Designing a minibinder against a LuxR family regulator

The target is a LuxR family two-component transcriptional regulator from Gracilibacillus halophilus, possibly just one domain of it.

Target sequence: MKTTVVIADDQQMICDGLEVILMMEGDFEVLGSFQNGQDVIDFVQTQQPDVILMDIRMPGIGGIAATHQIKQMHPSIKIIMLTTFSQDEYMLEALKSGANGYILKDAGKGQLISSIRHSLSGQVFIPEKLQPALIEQLNHTDIKLYPYKTPLTSVGFI

The starting binder has 65 residues and meets the target with two helices: MSKEEKIAERIIKFFKSFEKDLIKILKEDPEKKVSKEEIEKFFKAFNWILDKILDYLKNLLKEKN

Predicted starting complex, target first:
């Protein structure tokens, strides 16, 4: 019944704090927390969580590269990026790597839990305050929006 | 151990990790210099988690009346 979660963030404070938040909700189980991308990649080869909370900036293999590798091996795992910055130079790159959503680590009430639940329902969650920056990135790239061949066309701006 | 006691232990762990990470930041190599921006972001993340813990505790008090 519980949603299984792995946490990847190089700050132990964040890992422990996210675990507290998820434990307080009651319908989540944290399978482990890791402080680098390679350890997450290694873990998912033996046990696949429903969701990974993935910090973008970690030593070694960063969160975007780890997301790409994990999605190639286990595309059903939902991966939600964690960022401290409202500046979003990495957001388009993370979406292209397969990320299912974003959370600002200073976001308001309920955004962590709602982002997880949206990603499990097949939606890509992007907080409202990040949407203008994403649109600007799309306007400043040569990357054109394509019709998706898959249900991923349910990308939502909430 | 009750659910509340397990959560309390994890809250204590969170505060210990905050202390440990803060000490690490304060002891950073002077040549690299920790920016005010990095310190601000660290405390923003701490306050984000603290706010959720406080909300949880307030709700527990309401349930007990």
């Amino acid at each position: 019944m519980k949603t299984t979660v792995v946490i990847a963030d190089d700050q132990q404070m964040i890992c422990d704090g996210l675990e507290v938040i998820l434990m307080m909700e009651g319908d989540f189980e944290v399978l482990g927390s890791f402080q680098n991308g390679q350890d997450v990649i290694d873990f998912v080869q033996t046990q696949q969580p429903d969701v990974i909370l993935m910090d973008i900036r970690m030593p070694g293999i960063g969160g975007i590269a780890a997301t790409h590798q994990i999605k190639q091996m286990h595309p059903s795992i939902k991966i939600i990026m964690l960022t401290t910055f409202s500046q979003d130079e990495y957001m388009l790159e993370a979406l292209k790597s397969g990320a299912n959503g974003y959370i600002l680590k200073d976001a308001g009430k309920g955004q962590l839990i709602s982002s997880i639940r949206h990603s499990l329902s097949g939606q890509v969650f992007i907080p409202e305050k990040l949407q203008p920056a994403l649109i600007e990135q799309l306007n400043h790239t040569d990357i054109k929006l394509y019709p998706y061949k898959t249900p991923l066309t349910s990308v939502g701006f909430i | 151990m009750s659910k509340e006691e397990k959560i309390a232990e994890r809250i204590i762990k969170f505060f210990k990790s905050f202390e440990k990470d803060l000490i690490k930041i304060l002891k950073e190599d002077p040549e690299k210099k920790v920016s005010k921006e990095e310190i601000e972001k660290f405390f923003k993340a701490f306050n984000w988690i603290l706010d959720k813990i406080l909300d949880y505790l307030k709700n527990l008090l309401k349930e007990k009346n």

The site centers on the target's largely hydrophobic helical stretch from Gln12 to Met24, which also carries acidic Asp16 and Glu19. Beside it lie target loops bearing Thr84 to Ser86 and Lys105 to Gly108, followed by Lys109. All structures here are computed, and the binding outcomes are judged from them rather than measured.

1. Q: If we change the binder's Lys6 to Glu, Lys44 to Gln and Ile49 to Tyr, does predicted binding stay the same as in the starting design? A: No, it drops sharply. Gln44 gives up the salt bridge to target Asp106, though binder Lys41 picks one up. Tyr49 reaches beyond target Gly17 to Leu18 and Ile21, while binder Trp48 loses its contact with that leucine, which may reflect crowding.

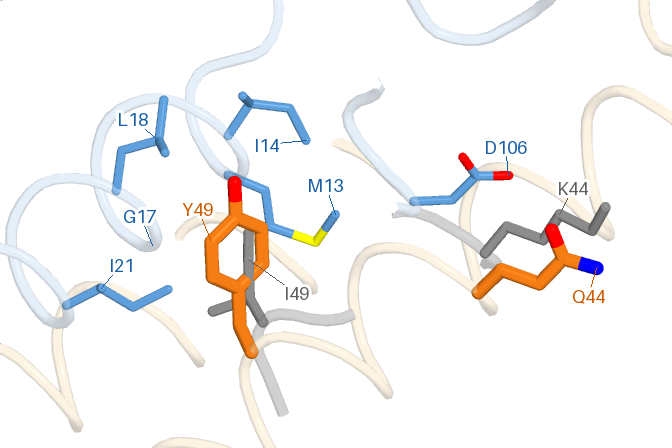
Ile49 to Tyr and Lys44 to Gln near target Gly17, Leu18, Ile21 and Asp106, with old side chains gray, new ones orange and target residues blue. These views use one predicted model apiece and draw its polar contacts as dashes; the description keeps to bonds found in a majority of the models.

2. Q: We need a binder at least as good as the start. Does Lys41 to Arg with Ile49 to Phe clear that bar? A: Yes, it roughly matches it in prediction, so the start stays. Arg41 keeps target Thr84 but leaves Phe85. Phe49 adds target Ile14, Leu18 and Ile21, but binder Trp48 again leaves Leu18, so contacts may simply be traded.

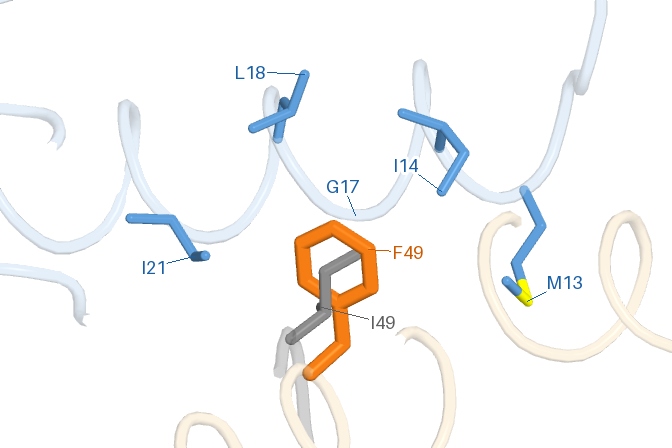
Ile49 to Phe beside target Ile14, Gly17, Leu18 and Ile21.

3. Q: How do Phe18 to Met and Ala45 to Phe change the interaction? A: Probably very little, by the prediction. Met18 still lies against target Met13. Where Ala45 only grazed the surface, Phe45 covers target Met13, Ile14, Gly17 and Leu18, yet the pair brings no net gain.

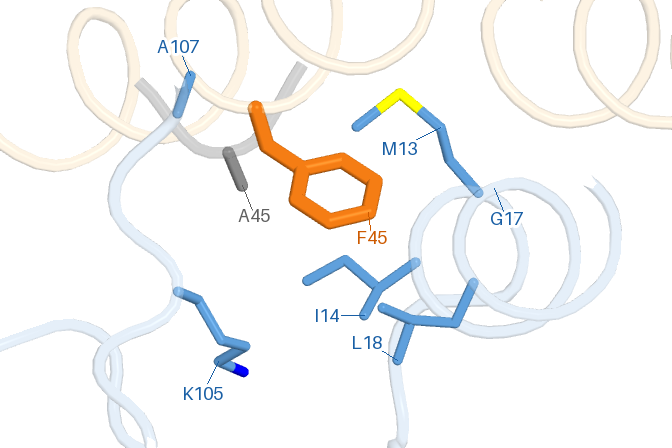
Ala45 to Phe beside target Met13, Ile14, Gly17 and Leu18.

4. Q: Can Lys6 to Val with Asp21 to Glu out-bind the start? A: No, it is predicted to fall short. Val6 keeps target Met23, but Glu21 loses the hydrogen bonds Asp21 makes to the backbone of target Gln12 and Met13. The charge is unchanged, so the extra length probably misplaces the carboxylate.

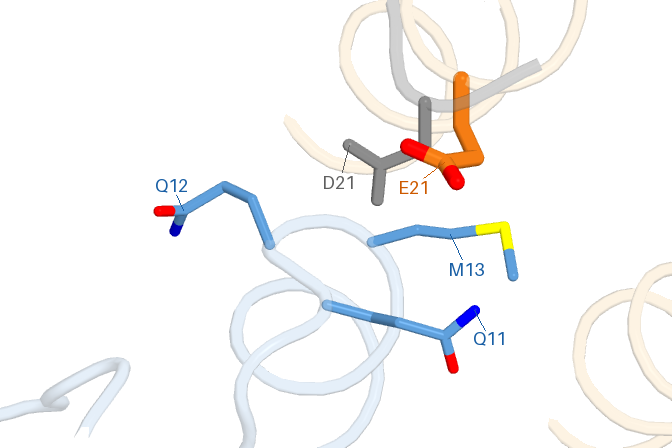
Asp21 to Glu near target Gln12 and Met13.

5. Q: With Ile7 to Val, Ala45 to Leu and Phe46 to Ser, does modelled binding hold steady? A: No, it falls a long way. Val7 no longer reaches target Met24, while Leu45 settles against target Ile14, Lys105 and Asp106. Ser46 still touches target Met13, but a small polar group presumably shelters it less well than a ring.

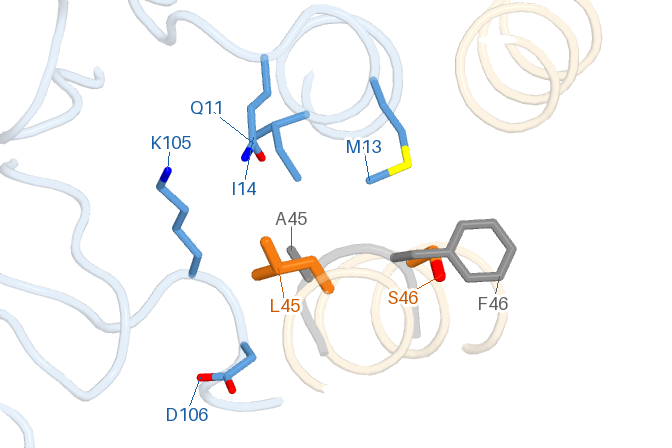
Ala45 to Leu and Phe46 to Ser near target Met13, Ile14, Lys105 and Asp106.

6. Q: Is a design with Glu37 to Lys, Ile53 to Arg and Asp55 to Ser at least as good as the start? A: No, its predicted binding is far poorer, and it cannot be placed reliably on the target. Of the original residues, only Ile53 has a firm contact, with target Val20. Putting a charge on that hydrophobic spot is a plausible cause.

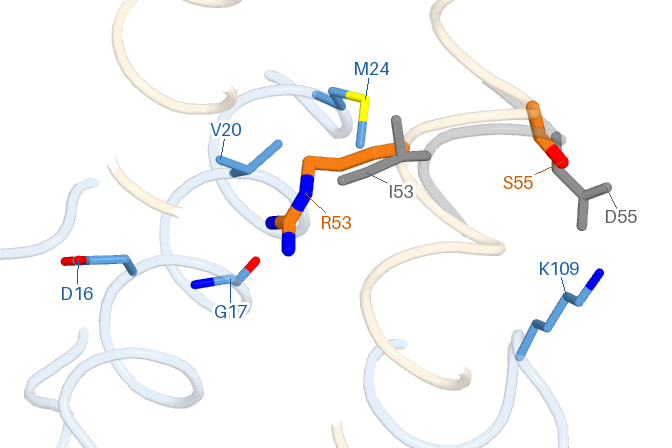
Ile53 to Arg and Asp55 to Ser near target Val20, Met24 and Lys109.

7. Q: What do Lys13 to Arg, Phe14 to Met and Glu37 to Asp do to the interaction? A: They are predicted to weaken it greatly. Arg13 stays beside target Asp16 without the salt bridge, and Met14 loses target Met13. Position 37 remains off the interface. A flat ring may suit the surface over target Gly17 better than a flexible chain.

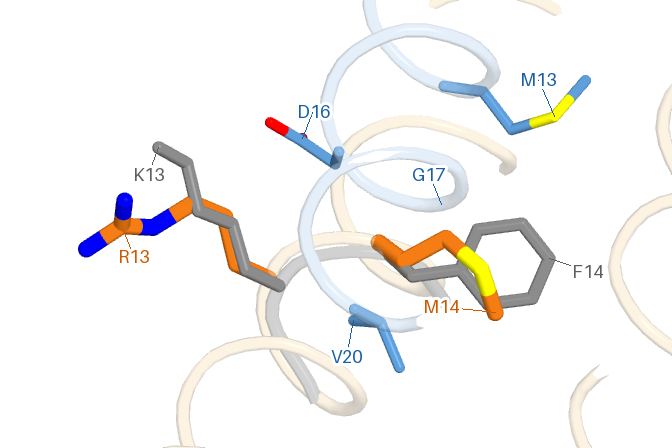
Phe14 to Met and Lys13 to Arg near target Met13, Asp16 and Gly17.

8. Q: Can Pro30 to Ile, Lys41 to Glu and Lys52 to Asp together out-bind the start? A: Yes, in prediction they can, and all three carry forward into the best design so far. Glu41 hydrogen-bonds to target Thr84 and Ser86, where lysine only rested against the loop. Asp52 keeps target Ile21 and adds a hydrogen bond to the backbone of target Lys109. Position 30 has no lasting contact either way. Both acids supply acceptors that lysine lacks, though neither is tested alone.

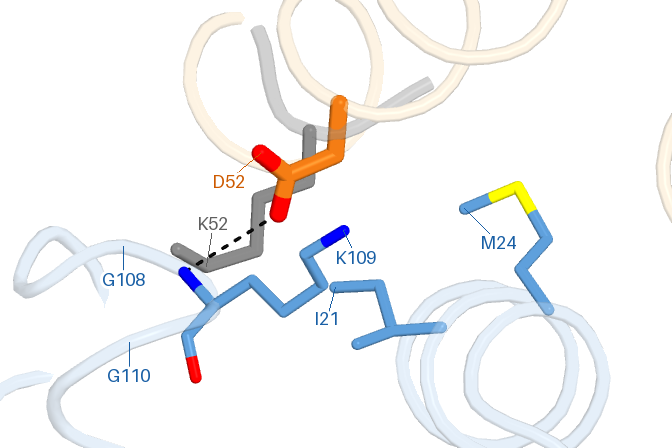
Lys52 to Asp beside target Ile21, Gly108 and Lys109.

9. Q: If Phe14 to Ala and Asp52 to Asn are the only differences from design 8, does computed binding stay the same? A: No, it decreases steeply. Ala14 loses target Met13 and Gly17, probably leaving a gap, and Asn52 loses the backbone bond to target Lys109. Either could be responsible.

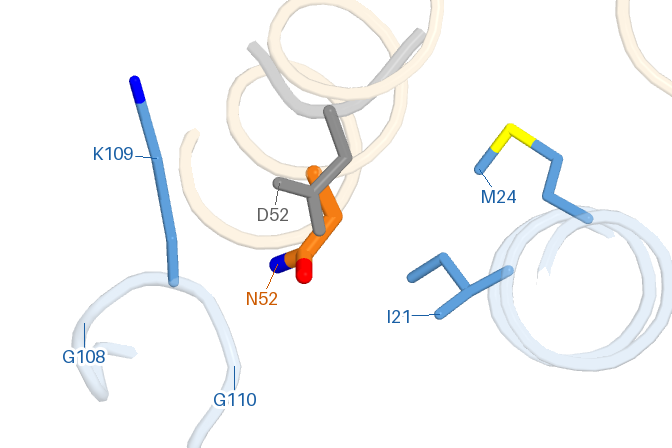
Asp52 to Asn beside target Ile21 and Lys109.

10. Q: Does a design with Arg10 to Tyr, Glu41 to Ala and Phe46 to Asn measure up to design 8? A: No, it is predicted to fall far short. Tyr10 still touches target Glu19 but cannot form a salt bridge. Ala41 gives up the hydrogen bonds to target Thr84 and Ser86, and Asn46 puts a polar group against target Met13.

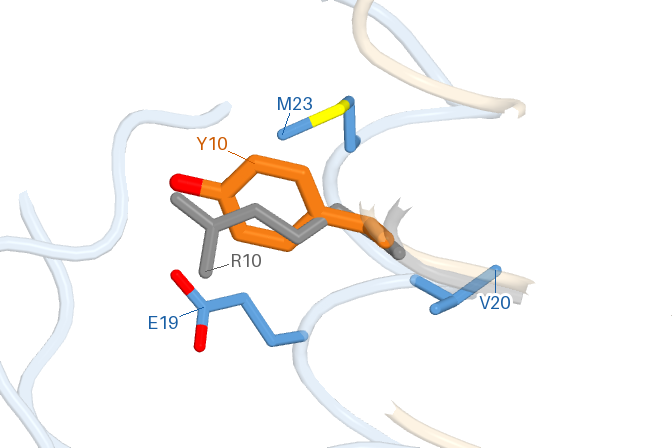
Arg10 to Tyr near target Glu19, Val20 and Met23.

11. Q: How do Ser17 to Phe and Tyr56 to Arg affect the interaction? A: They weaken it considerably in the model. Phe17 has no hydroxyl to bond with target Asp16, and binder Asp21 loses both backbone bonds while Lys13 loses its salt bridge, perhaps displaced by the ring. Arg56 keeps target Met24 and gains a salt bridge to Glu25, evidently not enough to compensate.

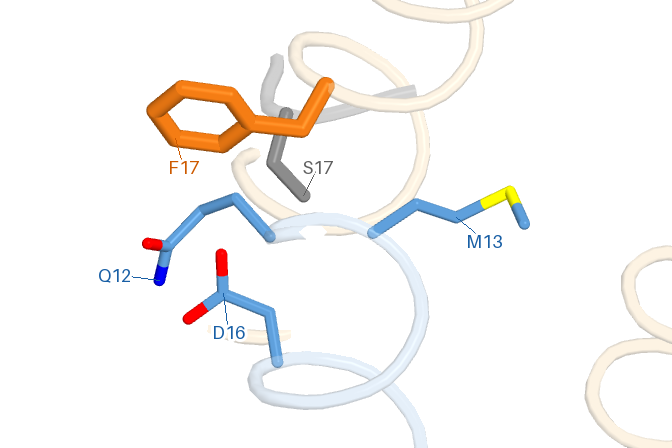
Ser17 to Phe near target Gln12, Met13 and Asp16.

12. Q: Can Ser17 to Pro, Phe46 to Arg and Asp52 to Glu beat design 8? A: No, predicted binding is much weaker, with no trustworthy arrangement of the complex. We can only infer why: proline may distort the first helix and cannot bond to target Asp16, arginine brings charge toward target Met13, and glutamate may overshoot the target's Lys109 backbone.

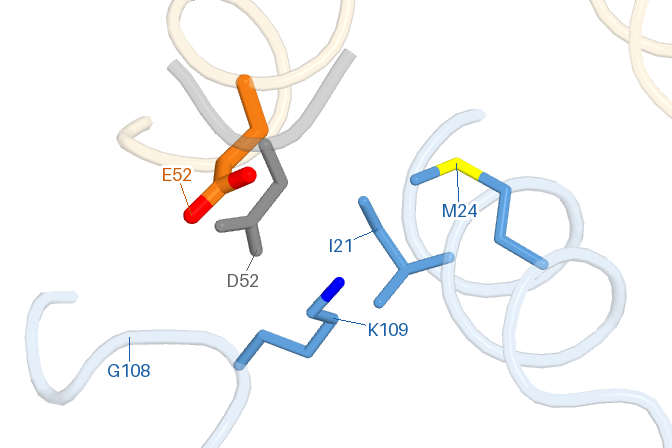
Asp52 to Glu near target Ile21, Gly108 and Lys109.

13. Q: With Arg10 to Ala, Ile11 to Val and Lys13 to Ile, is expected binding unchanged? A: No, it drops heavily. The salt bridges to target Glu19 and Asp16 both disappear, and the shorter Val11 only brushes target Val20. This design cannot separate lost charge pairing from lost packing.

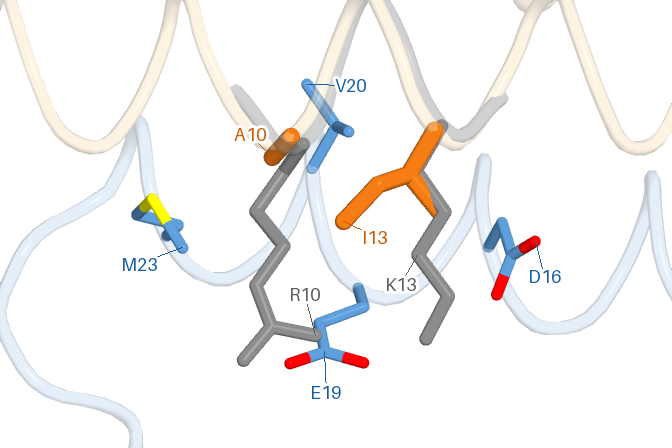
Arg10 to Ala and Lys13 to Ile near target Asp16, Glu19, Val20 and Met23.

14. Q: Does a design with Ile7 to Glu, Lys13 to Arg and Ile49 to Leu reach the level of design 8? A: No, it falls short in prediction. Arg13 forms salt bridges with both target Asp16 and Glu19, and Leu49 adds target Leu18. But Glu7 loses target Met24 and sets a charge beside Met23, which may outweigh those gains.

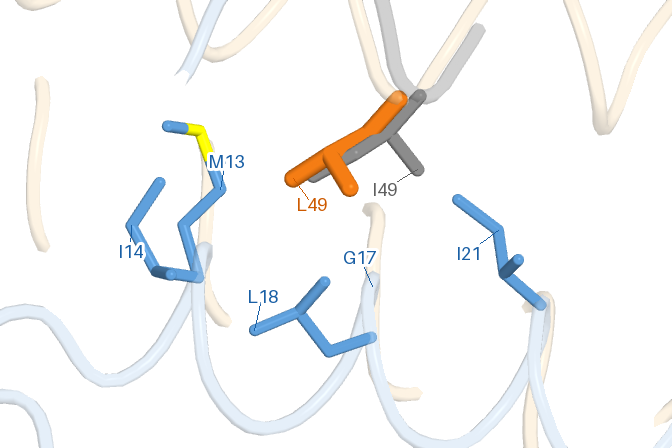
Ile49 to Leu beside target Ile14, Gly17 and Leu18.

15. Q: How do Trp48 to Ala and Lys58 to Glu change the interaction? A: They are predicted to strengthen it, and both carry forward into the best design so far. Trp48 touches target Leu18, Ile21, Lys105, Asp106 and Gly108, whereas Ala48 touches only Asp106. Binder Lys44 now lies against target Asp106, and Ala45 against target Lys105. Removing bulk may let the second helix sit closer, though Glu58, which makes no lasting contact, could also contribute.

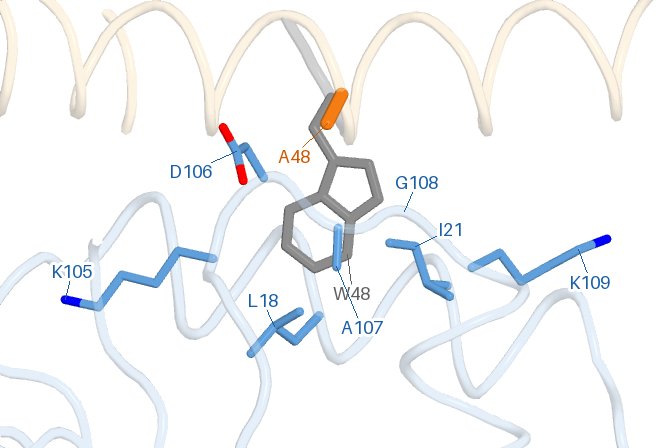
Trp48 to Ala near target Leu18, Ile21, Lys105 and Asp106.

16. Q: Can Phe14 to His, Ile53 to Met and Tyr56 to Val out-bind design 15? A: No, the prediction is far worse and leaves the binder's placement uncertain. The original residues cover target Met13, Gly17, Val20 and Met24, so a more polar ring, a floppier chain and a smaller side chain may together undo the hydrophobic fit.

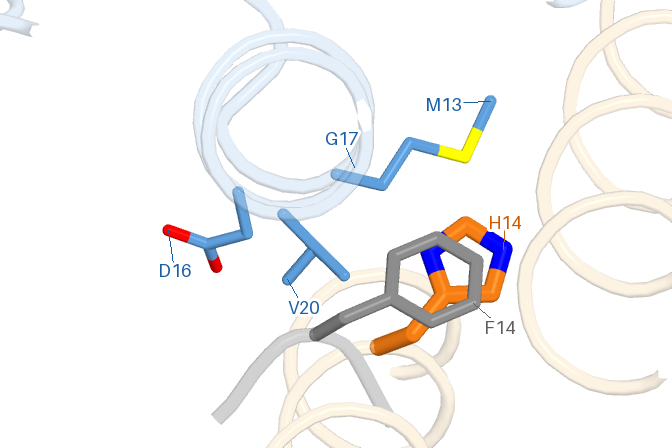
Phe14 to His near target Met13, Asp16 and Gly17.

17. Q: If Lys6 to Glu and Arg10 to Ala are the only differences from design 15, does predicted binding stay the same? A: Yes, about the same, and design 15 stays. Position 6 only skims target Met23 either way. Ala10 keeps Met23 but loses target Val20 and the Glu19 salt bridge. That bridge appears dispensable here, suggesting that the other substitutions matter in designs 10 and 13.

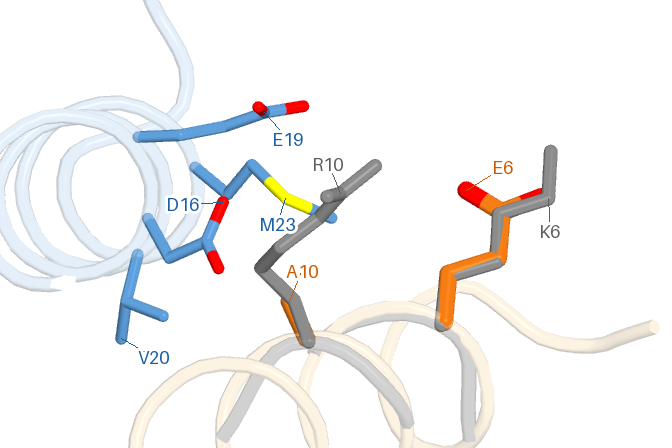
Arg10 to Ala and Lys6 to Glu near target Glu19, Val20 and Met23.

The best overall is design 15, with a confidently modelled interface and far better predicted binding than the start. It carries Pro30 to Ile, Lys41 to Glu, Trp48 to Ala, Lys52 to Asp and Lys58 to Glu.

Final sequence: MSKEEKIAERIIKFFKSFEKDLIKILKEDIEKKVSKEEIEEFFKAFNAILDDILDYLENLLKEKN

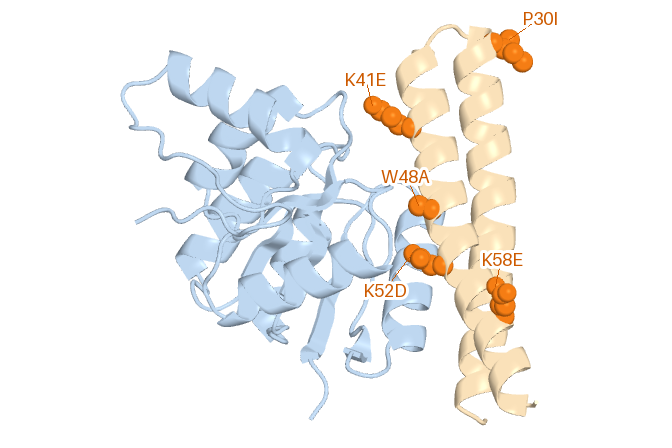
The final complex, with the target pale blue, the binder pale orange and side chains that differ from the start as orange spheres.

So what does this target want? Since substitutions always come in groups, the evidence for any one position is indirect. The predictions favor a hydrophobic face along the target helix: binder Phe14, Phe18, Phe42 and Phe46 around target Met13, Ile49 over target Gly17, Ile11 and Ile53 on target Val20, and Ile7 and Tyr56 on target Met24.

Around that face, they favor well-fitted polar groups: binder Ser17 for target Asp16, Asp21 for the target's Gln12 and Met13 backbone, Glu41 for target Thr84 and Ser86, and Asp52 for the target's Lys109 backbone. The final model also pairs binder Glu38 with target Arg57. A small residue appears to suit binder position 48, while positions 6 and 10 seem tolerant.

The predictions argue against shrinking the hydrophobic anchors or making them polar, lengthening Asp21, and putting a bulky ring or proline at binder position 17. Extra bulk at binder positions 45 and 49 adds contacts, but no design carrying it improves predicted binding.